An isoleucine on a helical stretch of the nucleoid-associated protein MHJ_0249, from Mycoplasmatota, is the landmark of this binding site: both chains of an antibody Fv gather around it. The site also takes in neighbouring strands and loops and several acidic side chains.

The target sequence: MNFQKLLKQAQKIQKDQKVKKNALAKMDFDFENQGISLTITGDFELKKIKISPILVDKDDIETLEDLLSITLNQALLKIKEENEKISDYPNQV

The starting antibody: VH: QVQLVQSGAEVKKPGASVKVSCKAFGYNFDEYTIHWVRQAPGQGLEWVGWIGTNPSKLNYAQKFQGRVTMTRDTSISTAYMELSRLRSDDTAVYYCARLDFDSNALDIWGQGTMVTVSS VL: DIQMTQSPSSVSASVGDRVTIACRASESAKKLLNWYQQRPGKAPQLLIYAASKLHSGVPSRFSGSGSGTDFTLTINSLQPEDFATYYCQQIFSPEWTFGGGTKLEIK

Here is the predicted structure of the unmutated complex.
């Protein structure tokens, strides 16, 4: 009785989370930073990378590597945070 | 033919808000980030921020954080900058400019919009 | 944030002169530095990007050089239409900053 009601509520929460995760997985997230542009899905598939030609310099590869690393890490962190919001429901902040 | 055309001059009182528009012609607006730059009378250029090709991607200069809102409407090829809680030192010409990704530079500028804040 | 110091603040020169304008960054901006020209009463226009590359349509008498913290804009054989204010701009940090400007007056 009270247990059956709690079980149905838990099953609804799991279903709602699955729907949100599937929707998030198909979302495109765009990231731009000083001549780097990335598009990554909510399930971490890289769909597009664009690099400004001014960053392509055989005598200064480090600038390209630094900006690419910064941009990619920001993107991965943001997408990780969006995924965690769904998984932390209902009692998490 | 490629140009950015801004809304007309505005006169505002301290504490009010202003919204400047910037309409693109002759190119695919959706593919370019828009920057905003201001210039107080007799002064140099000051970067305000940008709004990306994805309108949820923006970056505001620290000085304007909390007072500026940038939006864009791709259906009419128009970008907007709204500045709230205006002060007399917000008196400036406000420019929109297109970021060319390949050069990473502002290659097309609007004509500017004078915003005057006075009592 | 990277602060840009531009010198001189103004310069007066004759047609045909060579003029050099300096821009110094408080920390390295790599080669991510642009130059703009602003004629009186007009919007700025892009001259130079990536420290040394001429924007399309800019006369070859303009040139840029430098990397890191020290950058220069050079105008060879100064023309009357070059009367303007020139701004450098760093774009390496997320907070884009301009130099204070150099006003070029033609004698």
């Amino acid at each position: 009785m009270n247990f059956q009601k709690l079980l149905k509520q838990a099953q609804k929460i799991q279903k709602d989370q699955k729907v949100k995760k599937n929707a998030l997985a198909k979302m495109d997230f765009d990231f731009e930073n000083q001549g780097i542009s990335l598009t990554i899905t909510g399930d971490f598939e890289l769909k597009k990378i664009k690099i400004s030609p001014i960053l392509v310099d055989k005598d200064d590869i480090e600038t390209l590597e630094d900006l690419l690393s910064i941009t990619l890490n920001q993107a991965l962190l943001k997408i990780k945070e969006e995924n965690e919001k769904i998984s932390d429901y209902p009692n998490q902040v | 033919q490629v140009q950015l055309v801004q809304s007309g001059a505005e006169v505002k009182k301290p504490g009010a808000s202003v919204k400047v528009s910037c309409k693109a012609f002759g190119y695919n607006f959706d593919e370019y980030t828009i920057h905003w730059v201001r210039q107080a009378p007799g002064q140099g250029l000051e970067w305000v921020g940008w709004i990306g090709t994805n309108p949820s991607k923006l970056n505001y200069a620290q000085k304007f954080q909390g007072r500026v809102t940038m939006t864009r409407d791709t259906s009419i090829s128009t970008a907007y900058m709204e500045l709230s809680r205006l002060r007399s030192d917000d008196t400036a010409v406000y420019y929109c400019a297109r970021l060319d990704f390949d050069s990473n530079a502002l290659d097309i500028w609007g004509q500017g919009t004078m915003v005057t804040v006075s009592s | 944030d990277i602060q840009m110091t531009q010198s001189p603040s103004s310069v007066s020169a004759s047609v045909g002169d060579r003029v050099t304008i300096a821009c110094r960054a408080s920390e390295s901006a790599k080669k991510l530095l642009n130059w703009y020209q602003q004629r009186p009463g007009k919007a700025p226009q892009l001259l130079i990007y990536a420290a040394s590359k001429l924007h399309s349509g800019v006369p070859s008498r303009f040139s840029g050089s430098g990397s890191g913290t020290d950058f220069t804009l050079t105008i060879n054989s100064l023309q009357p239409e070059d009367f303007a204010t020139y701004y450098c701009q760093q774009i390496f940090s997320p907070e884009w900053t301009f130099g204070g400007g150099t006003k070029l007056e033609i004698k």

All structures and effects described here come from a computational model, so they are plausible predictions that no measurement has verified. Antibody residues carry the prefix H: (heavy chain) or L: (light chain), numbered sequentially along each chain. Target residues, such as that isoleucine, Ile54, have no prefix. Each variant is compared with the parent sequence, the best design up to that point.

## H:p.Asn54Val

Is the H:p.Asn54Val variant predicted to bind more strongly than the parent sequence?

Result: No, about equally. In CDR-H2, H:Asn54 lies against Asp30 on a target strand and hydrogen-bonds to it. Valine keeps the contact but cannot make the bond, which suggests that the bond adds little. The asparagine stays.

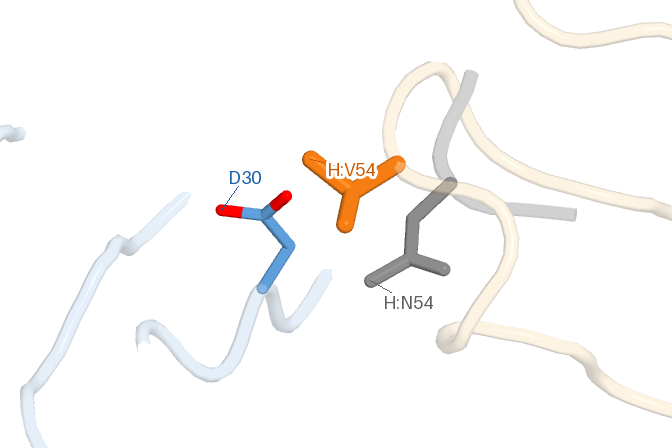
H:p.Asn54Val beside Asp30, with the old side chain gray, the new one orange and the target blue. Here and below, any dashes link polar atoms that lie close in one sampled model; some don't hold up in repeat predictions, and the text doesn't count them.

## L:p.Lys30His

Is the L:p.Lys30His variant worth pursuing for binding?

Result: No, it is predicted to bind worse and is set aside. L:Lys30, in CDR-L1, rests against Thr63 on a target helix. The histidine cannot be placed reliably, so its contacts offer no explanation, though losing lysine's reach and positive charge may matter.

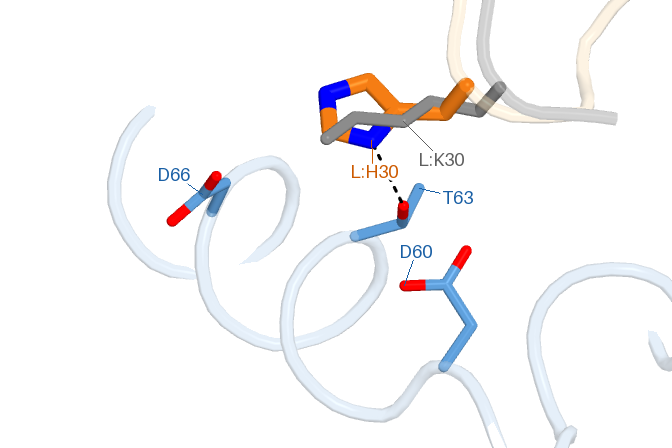
L:p.Lys30His with target Asp60, Thr63 and Asp66.

## L:p.Ser93Gln

Would L:p.Ser93Gln likely compromise the antibody's hold on the target?

Result: Unlikely; the modelled hold stays about the same. The backbone of L:Ser93, in CDR-L3, hydrogen-bonds to Gln34 in a target loop, whereas glutamine only grazes that residue. The bond seems dispensable, but with nothing gained, serine remains.

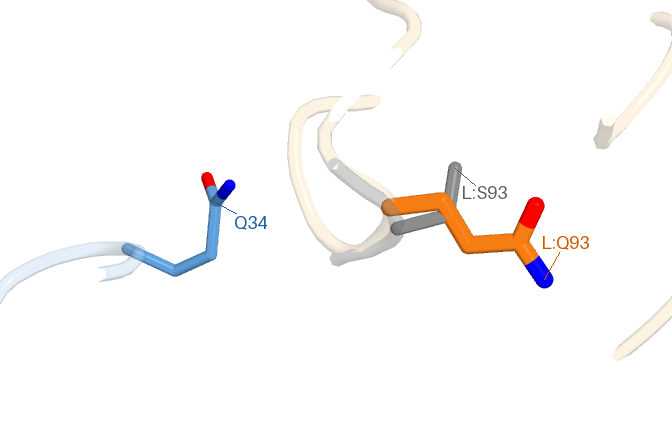
L:p.Ser93Gln near target Gln34.

## H:p.Ser103Trp

Can H:p.Ser103Trp be regarded as beneficial for engaging the target?

Result: No, it is predicted to be inconsequential and is not kept. At this CDR-H3 position, serine and the much larger tryptophan both merely brush Ser52 and Ile54. Elsewhere, L:Lys30 gains a salt bridge to Glu62, while H:Thr33 and H:Thr53 lose their hydrogen bonds to Glu32 and H:Asn54 stops leaning on Asp30. These shifts may offset one another.

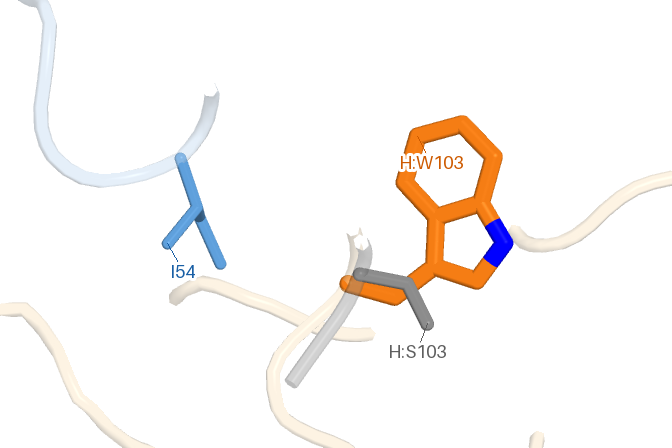
H:p.Ser103Trp next to target Ile54.

## H:p.Phe101Tyr

If we make H:p.Phe101Tyr, do we lose affinity?

Result: Yes, predicted affinity falls. H:Phe101 of CDR-H3 nestles among Gly35, Ser37, Lys50, Ile51 and Ser52, with its backbone hydrogen-bonded to Ser52. Tyrosine's position is uncertain, so we can only infer that its added hydroxyl fits this close-packed spot poorly. Phenylalanine is retained.

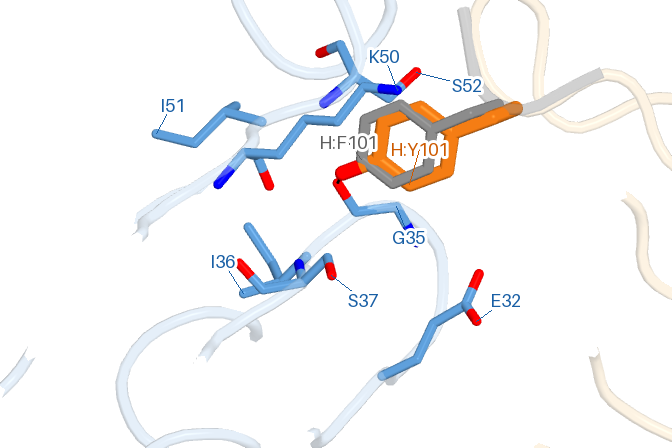
H:p.Phe101Tyr among target Gly35, Ser37, Lys50, Ile51 and Ser52.

## L:p.Pro94Gln

With L:p.Pro94Gln, does the antibody become less sticky toward the target?

Result: No, it is computed to be about equally sticky. L:Pro94, in CDR-L3, hardly reaches Gln34, while glutamine forms a hydrogen bond to the target's Asn33. Such a bond may do little more than replace one to water. The parent sequence is unchanged.

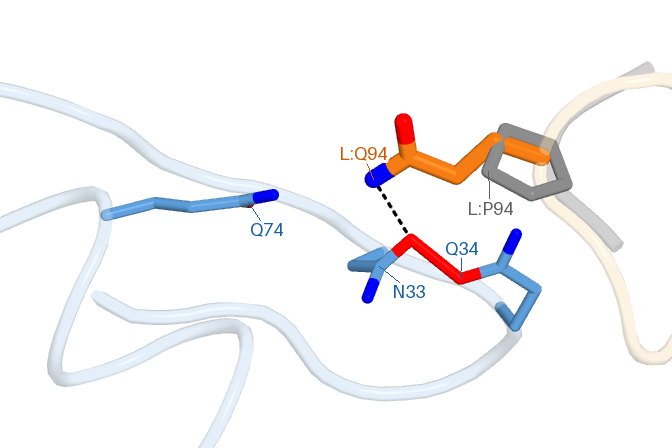
L:p.Pro94Gln with target Asn33, Gln34 and Gln74.

## H:p.Thr33Asn

Is the H:p.Thr33Asn variant a stronger binder than the parent sequence?

Result: Yes, it is predicted to be stronger and becomes the parent sequence. Both residues hydrogen-bond from CDR-H1 to Glu32 on a target strand. H:Phe101 now also touches Glu32, while H:Thr53 loses its bond there and H:Asn104 loses its packing against Ile54. The amide may meet the carboxylate at a better angle, but the contacts alone do not explain the gain.

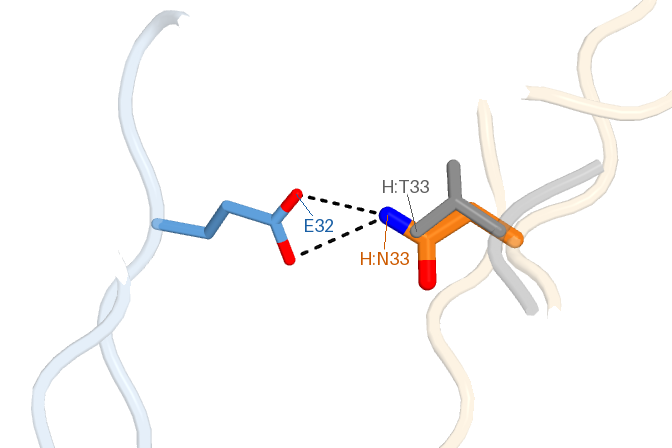
H:p.Thr33Asn facing target Glu32.

## L:p.Lys31Asn

Is the L:p.Lys31Asn variant worth taking further?

Result: No, modelled binding is worse, so lysine stays. L:Lys31, in CDR-L1, forms a salt bridge with Asp57 in a target loop. The shorter, neutral asparagine only skims Ile54, and the lost charge pairing is the likely cost.

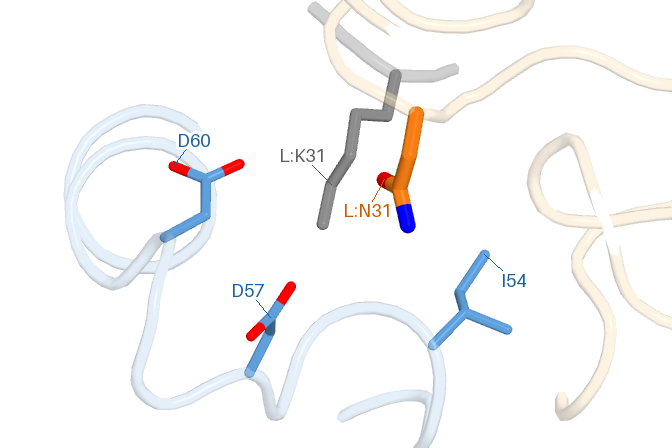
L:p.Lys31Asn with target Ile54, Asp57 and Asp60.

## H:p.Lys57Ile

Would H:p.Lys57Ile be likely to loosen the antibody's grip?

Result: Unlikely; the grip is expected to stay much the same. H:Lys57, in CDR-H2, lies along Asp30 and Phe31, and isoleucine keeps only the Asp30 contact. Meanwhile, H:Asn104 regains Ile54 and H:Phe101 parts from Glu32. The trade appears even, and the replacement is not adopted.

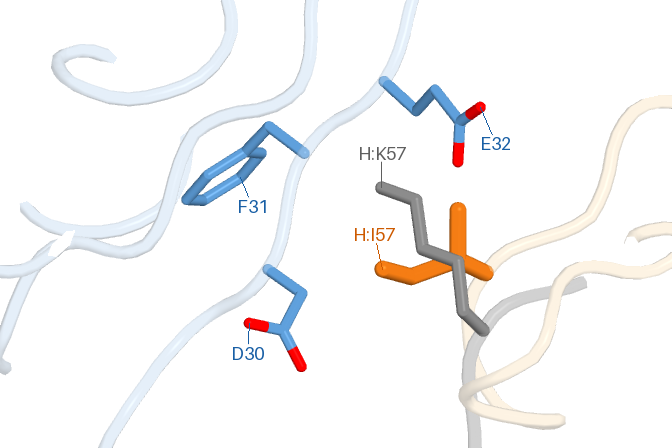
H:p.Lys57Ile alongside target Asp30, Phe31 and Glu32.

## L:p.Lys30Arg

Can L:p.Lys30Arg be considered beneficial for engagement of the target?

Result: Yes, it is predicted to be beneficial and is carried forward. In the current parent sequence, L:Lys30 touches Thr63 and forms a salt bridge with Asp66. Arginine preserves both interactions and adds a hydrogen bond to Thr63. Its broad guanidinium group can serve neighbouring partners at once, which probably suits this face of the helix.

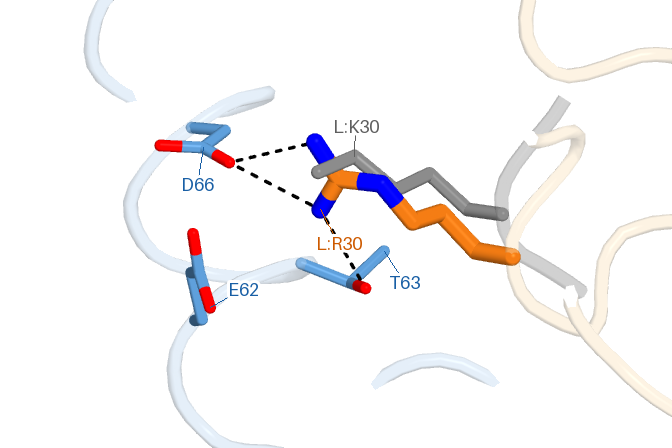
L:p.Lys30Arg with target Glu62, Thr63 and Asp66.

## L:p.Phe92Ser

If we make L:p.Phe92Ser, do we give up affinity?

Result: Yes, computed affinity falls steeply, and the variant is dropped. L:Phe92, in CDR-L3, presses against the hydrophobic Leu67. Serine gives up that contact, although its backbone hydrogen-bonds to Gln34. In addition, H:Phe101 loses Ile36, H:Asn104 loses Gln34, and L:Arg30 loses its hydrogen bond to Thr63. The ring may therefore both cover Leu67 and steady the surrounding loops.

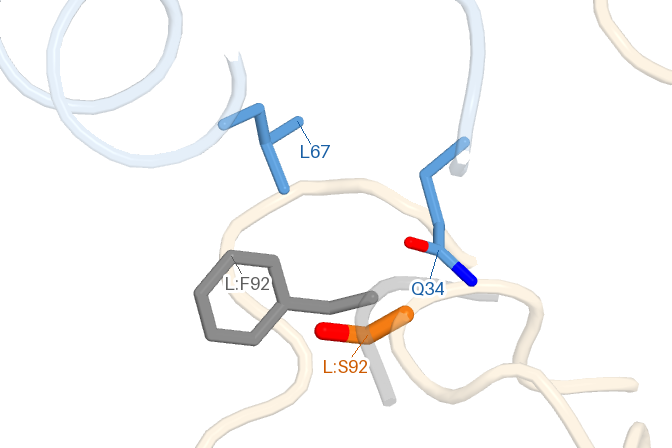
L:p.Phe92Ser with target Gln34 and Leu67.

## H:p.Asn104Leu

Does the H:p.Asn104Leu variant stick less well to the target?

Result: No, it is predicted to be stickier and becomes the parent sequence. H:Asn104, in CDR-H3, rests only against Gln34, whereas leucine also reaches Gly35, Ser52 and Ile54. L:Phe92 gains a backbone hydrogen bond to Gln34, while H:Phe101 loses its packing against Glu32 and Ile36. A nonpolar side chain of similar size seems to fill the space between the target loop and Ile54 better.

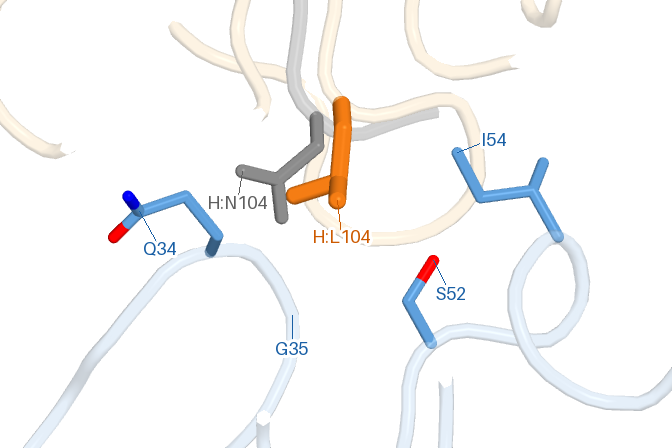
H:p.Asn104Leu among target Gln34, Gly35, Ser52 and Ile54.

## H:p.Ser103Leu

Does the H:p.Ser103Leu variant bind more strongly than the parent sequence?

Result: No, the two are predicted to be roughly equivalent, so serine stays. It sits at the fringe of Ser52 and Ile54, and leucine makes only glancing contact with Ile54, although H:Phe101 recovers Glu32. A hydrophobic side chain presumably earns little where it covers so little of the target.

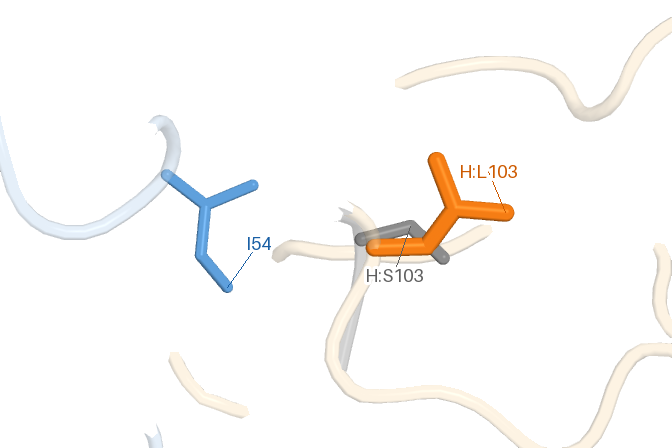
H:p.Ser103Leu near target Ile54.

## L:p.Arg30Phe

Is the L:p.Arg30Phe variant worth pursuing as a binder?

Result: No, it is predicted to bind far worse, and arginine is kept. Phenylalanine lies against Asp60 and Thr63, but cannot supply arginine's hydrogen bond to Thr63 or its salt bridge with Asp66. Taken with the lysine and histidine results, this suggests that the acidic patch needs a long, positively charged partner.

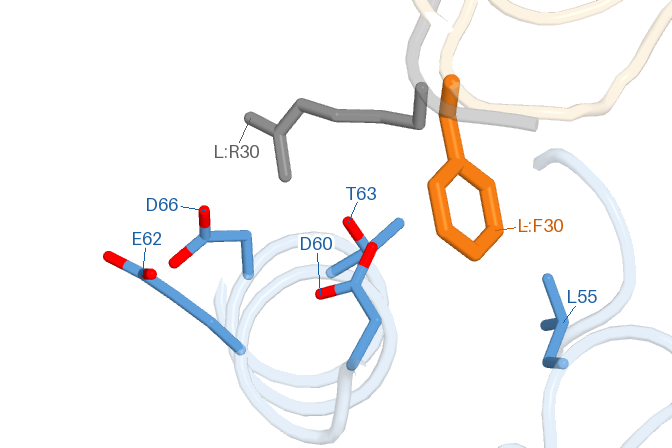
L:p.Arg30Phe with target Asp60, Glu62, Thr63 and Asp66.

## L:p.Phe92Tyr

Would L:p.Phe92Tyr likely weaken the hold on the target?

Result: Unlikely; the predicted hold is about the same. Tyrosine keeps both the contact with Leu67 and the backbone hydrogen bond to Gln34. Compared with serine, it suggests that the ring is what counts here and that a hydroxyl is merely tolerated. Phenylalanine remains.

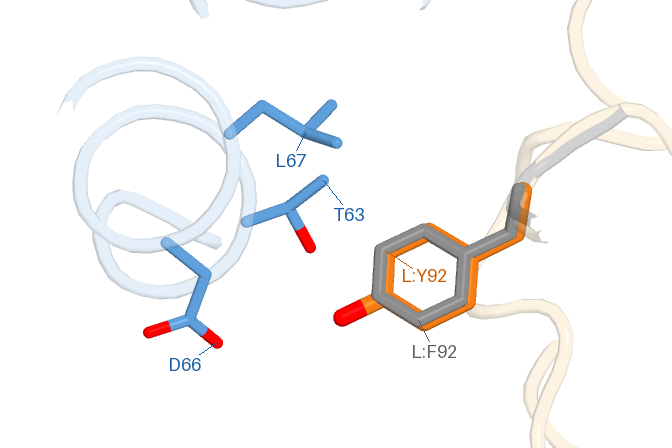
L:p.Phe92Tyr with target Thr63, Asp66 and Leu67.

## H:p.Ser103Met

Can H:p.Ser103Met be regarded as helpful for engaging the target?

Result: No, its modelled effect is negligible, and it is not kept. Flexible methionine, like serine, scarcely meets Ser52 and Ile54. As with tryptophan and leucine, the position appears too peripheral for the side chain to matter much.

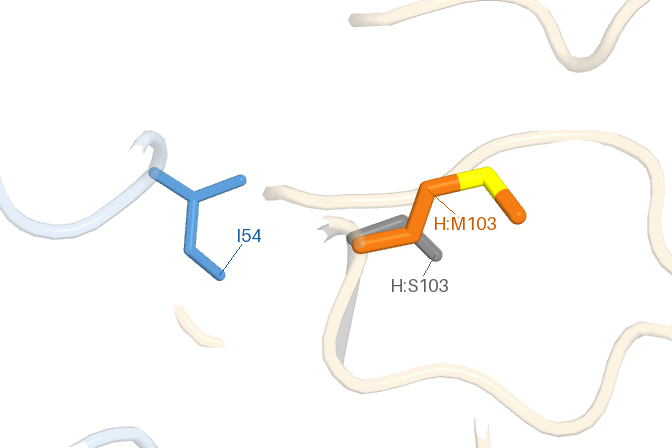
H:p.Ser103Met beside target Ile54.

## The final design and what the target favors

The best design combines H:p.Thr33Asn, L:p.Lys30Arg and H:p.Asn104Leu. It is predicted to bind far better than the starting antibody, with moderate confidence in the modelled interface.

The final sequence: VH: QVQLVQSGAEVKKPGASVKVSCKAFGYNFDEYNIHWVRQAPGQGLEWVGWIGTNPSKLNYAQKFQGRVTMTRDTSISTAYMELSRLRSDDTAVYYCARLDFDSLALDIWGQGTMVTVSS VL: DIQMTQSPSSVSASVGDRVTIACRASESARKLLNWYQQRPGKAPQLLIYAASKLHSGVPSRFSGSGSGTDFTLTINSLQPEDFATYYCQQIFSPEWTFGGGTKLEIK

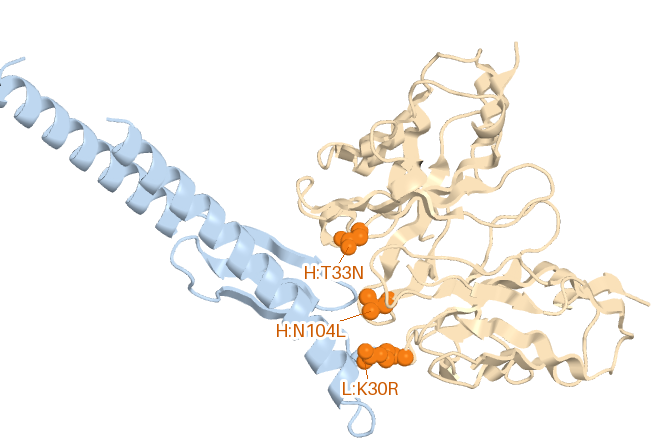
The final complex, with the target pale blue, the antibody pale orange and the replaced side chains as orange spheres.

The predictions favor a hydrophobic centre. H:Phe101 lies on the strands around Ser37 and Ile51, H:Leu104 spans from Gln34 to Ile54, and L:Leu32, L:Tyr49 and L:Ala50 also surround Ile54. Leu67 calls for an aromatic ring at L:92, either phenylalanine or tyrosine. Backbone hydrogen bonds tie CDR-H3 to Ser52 and CDR-L3 to Gln34.

Around that centre, they favor partners for the target's acids: arginine over lysine at L:30 for Asp66 and nearby Thr63, and asparagine over threonine at H:33 for Glu32. Lysine is preferred to asparagine at L:31, although its salt bridge to Asp57 is not among the final design's contacts.

They argue against removing either CDR-L1 positive charge, shrinking L:Phe92 to serine, or adding a hydroxyl to H:Phe101. Extra bulk at H:103 and the replacements tried at H:54, H:57, L:93 and L:94 bring no predicted gain.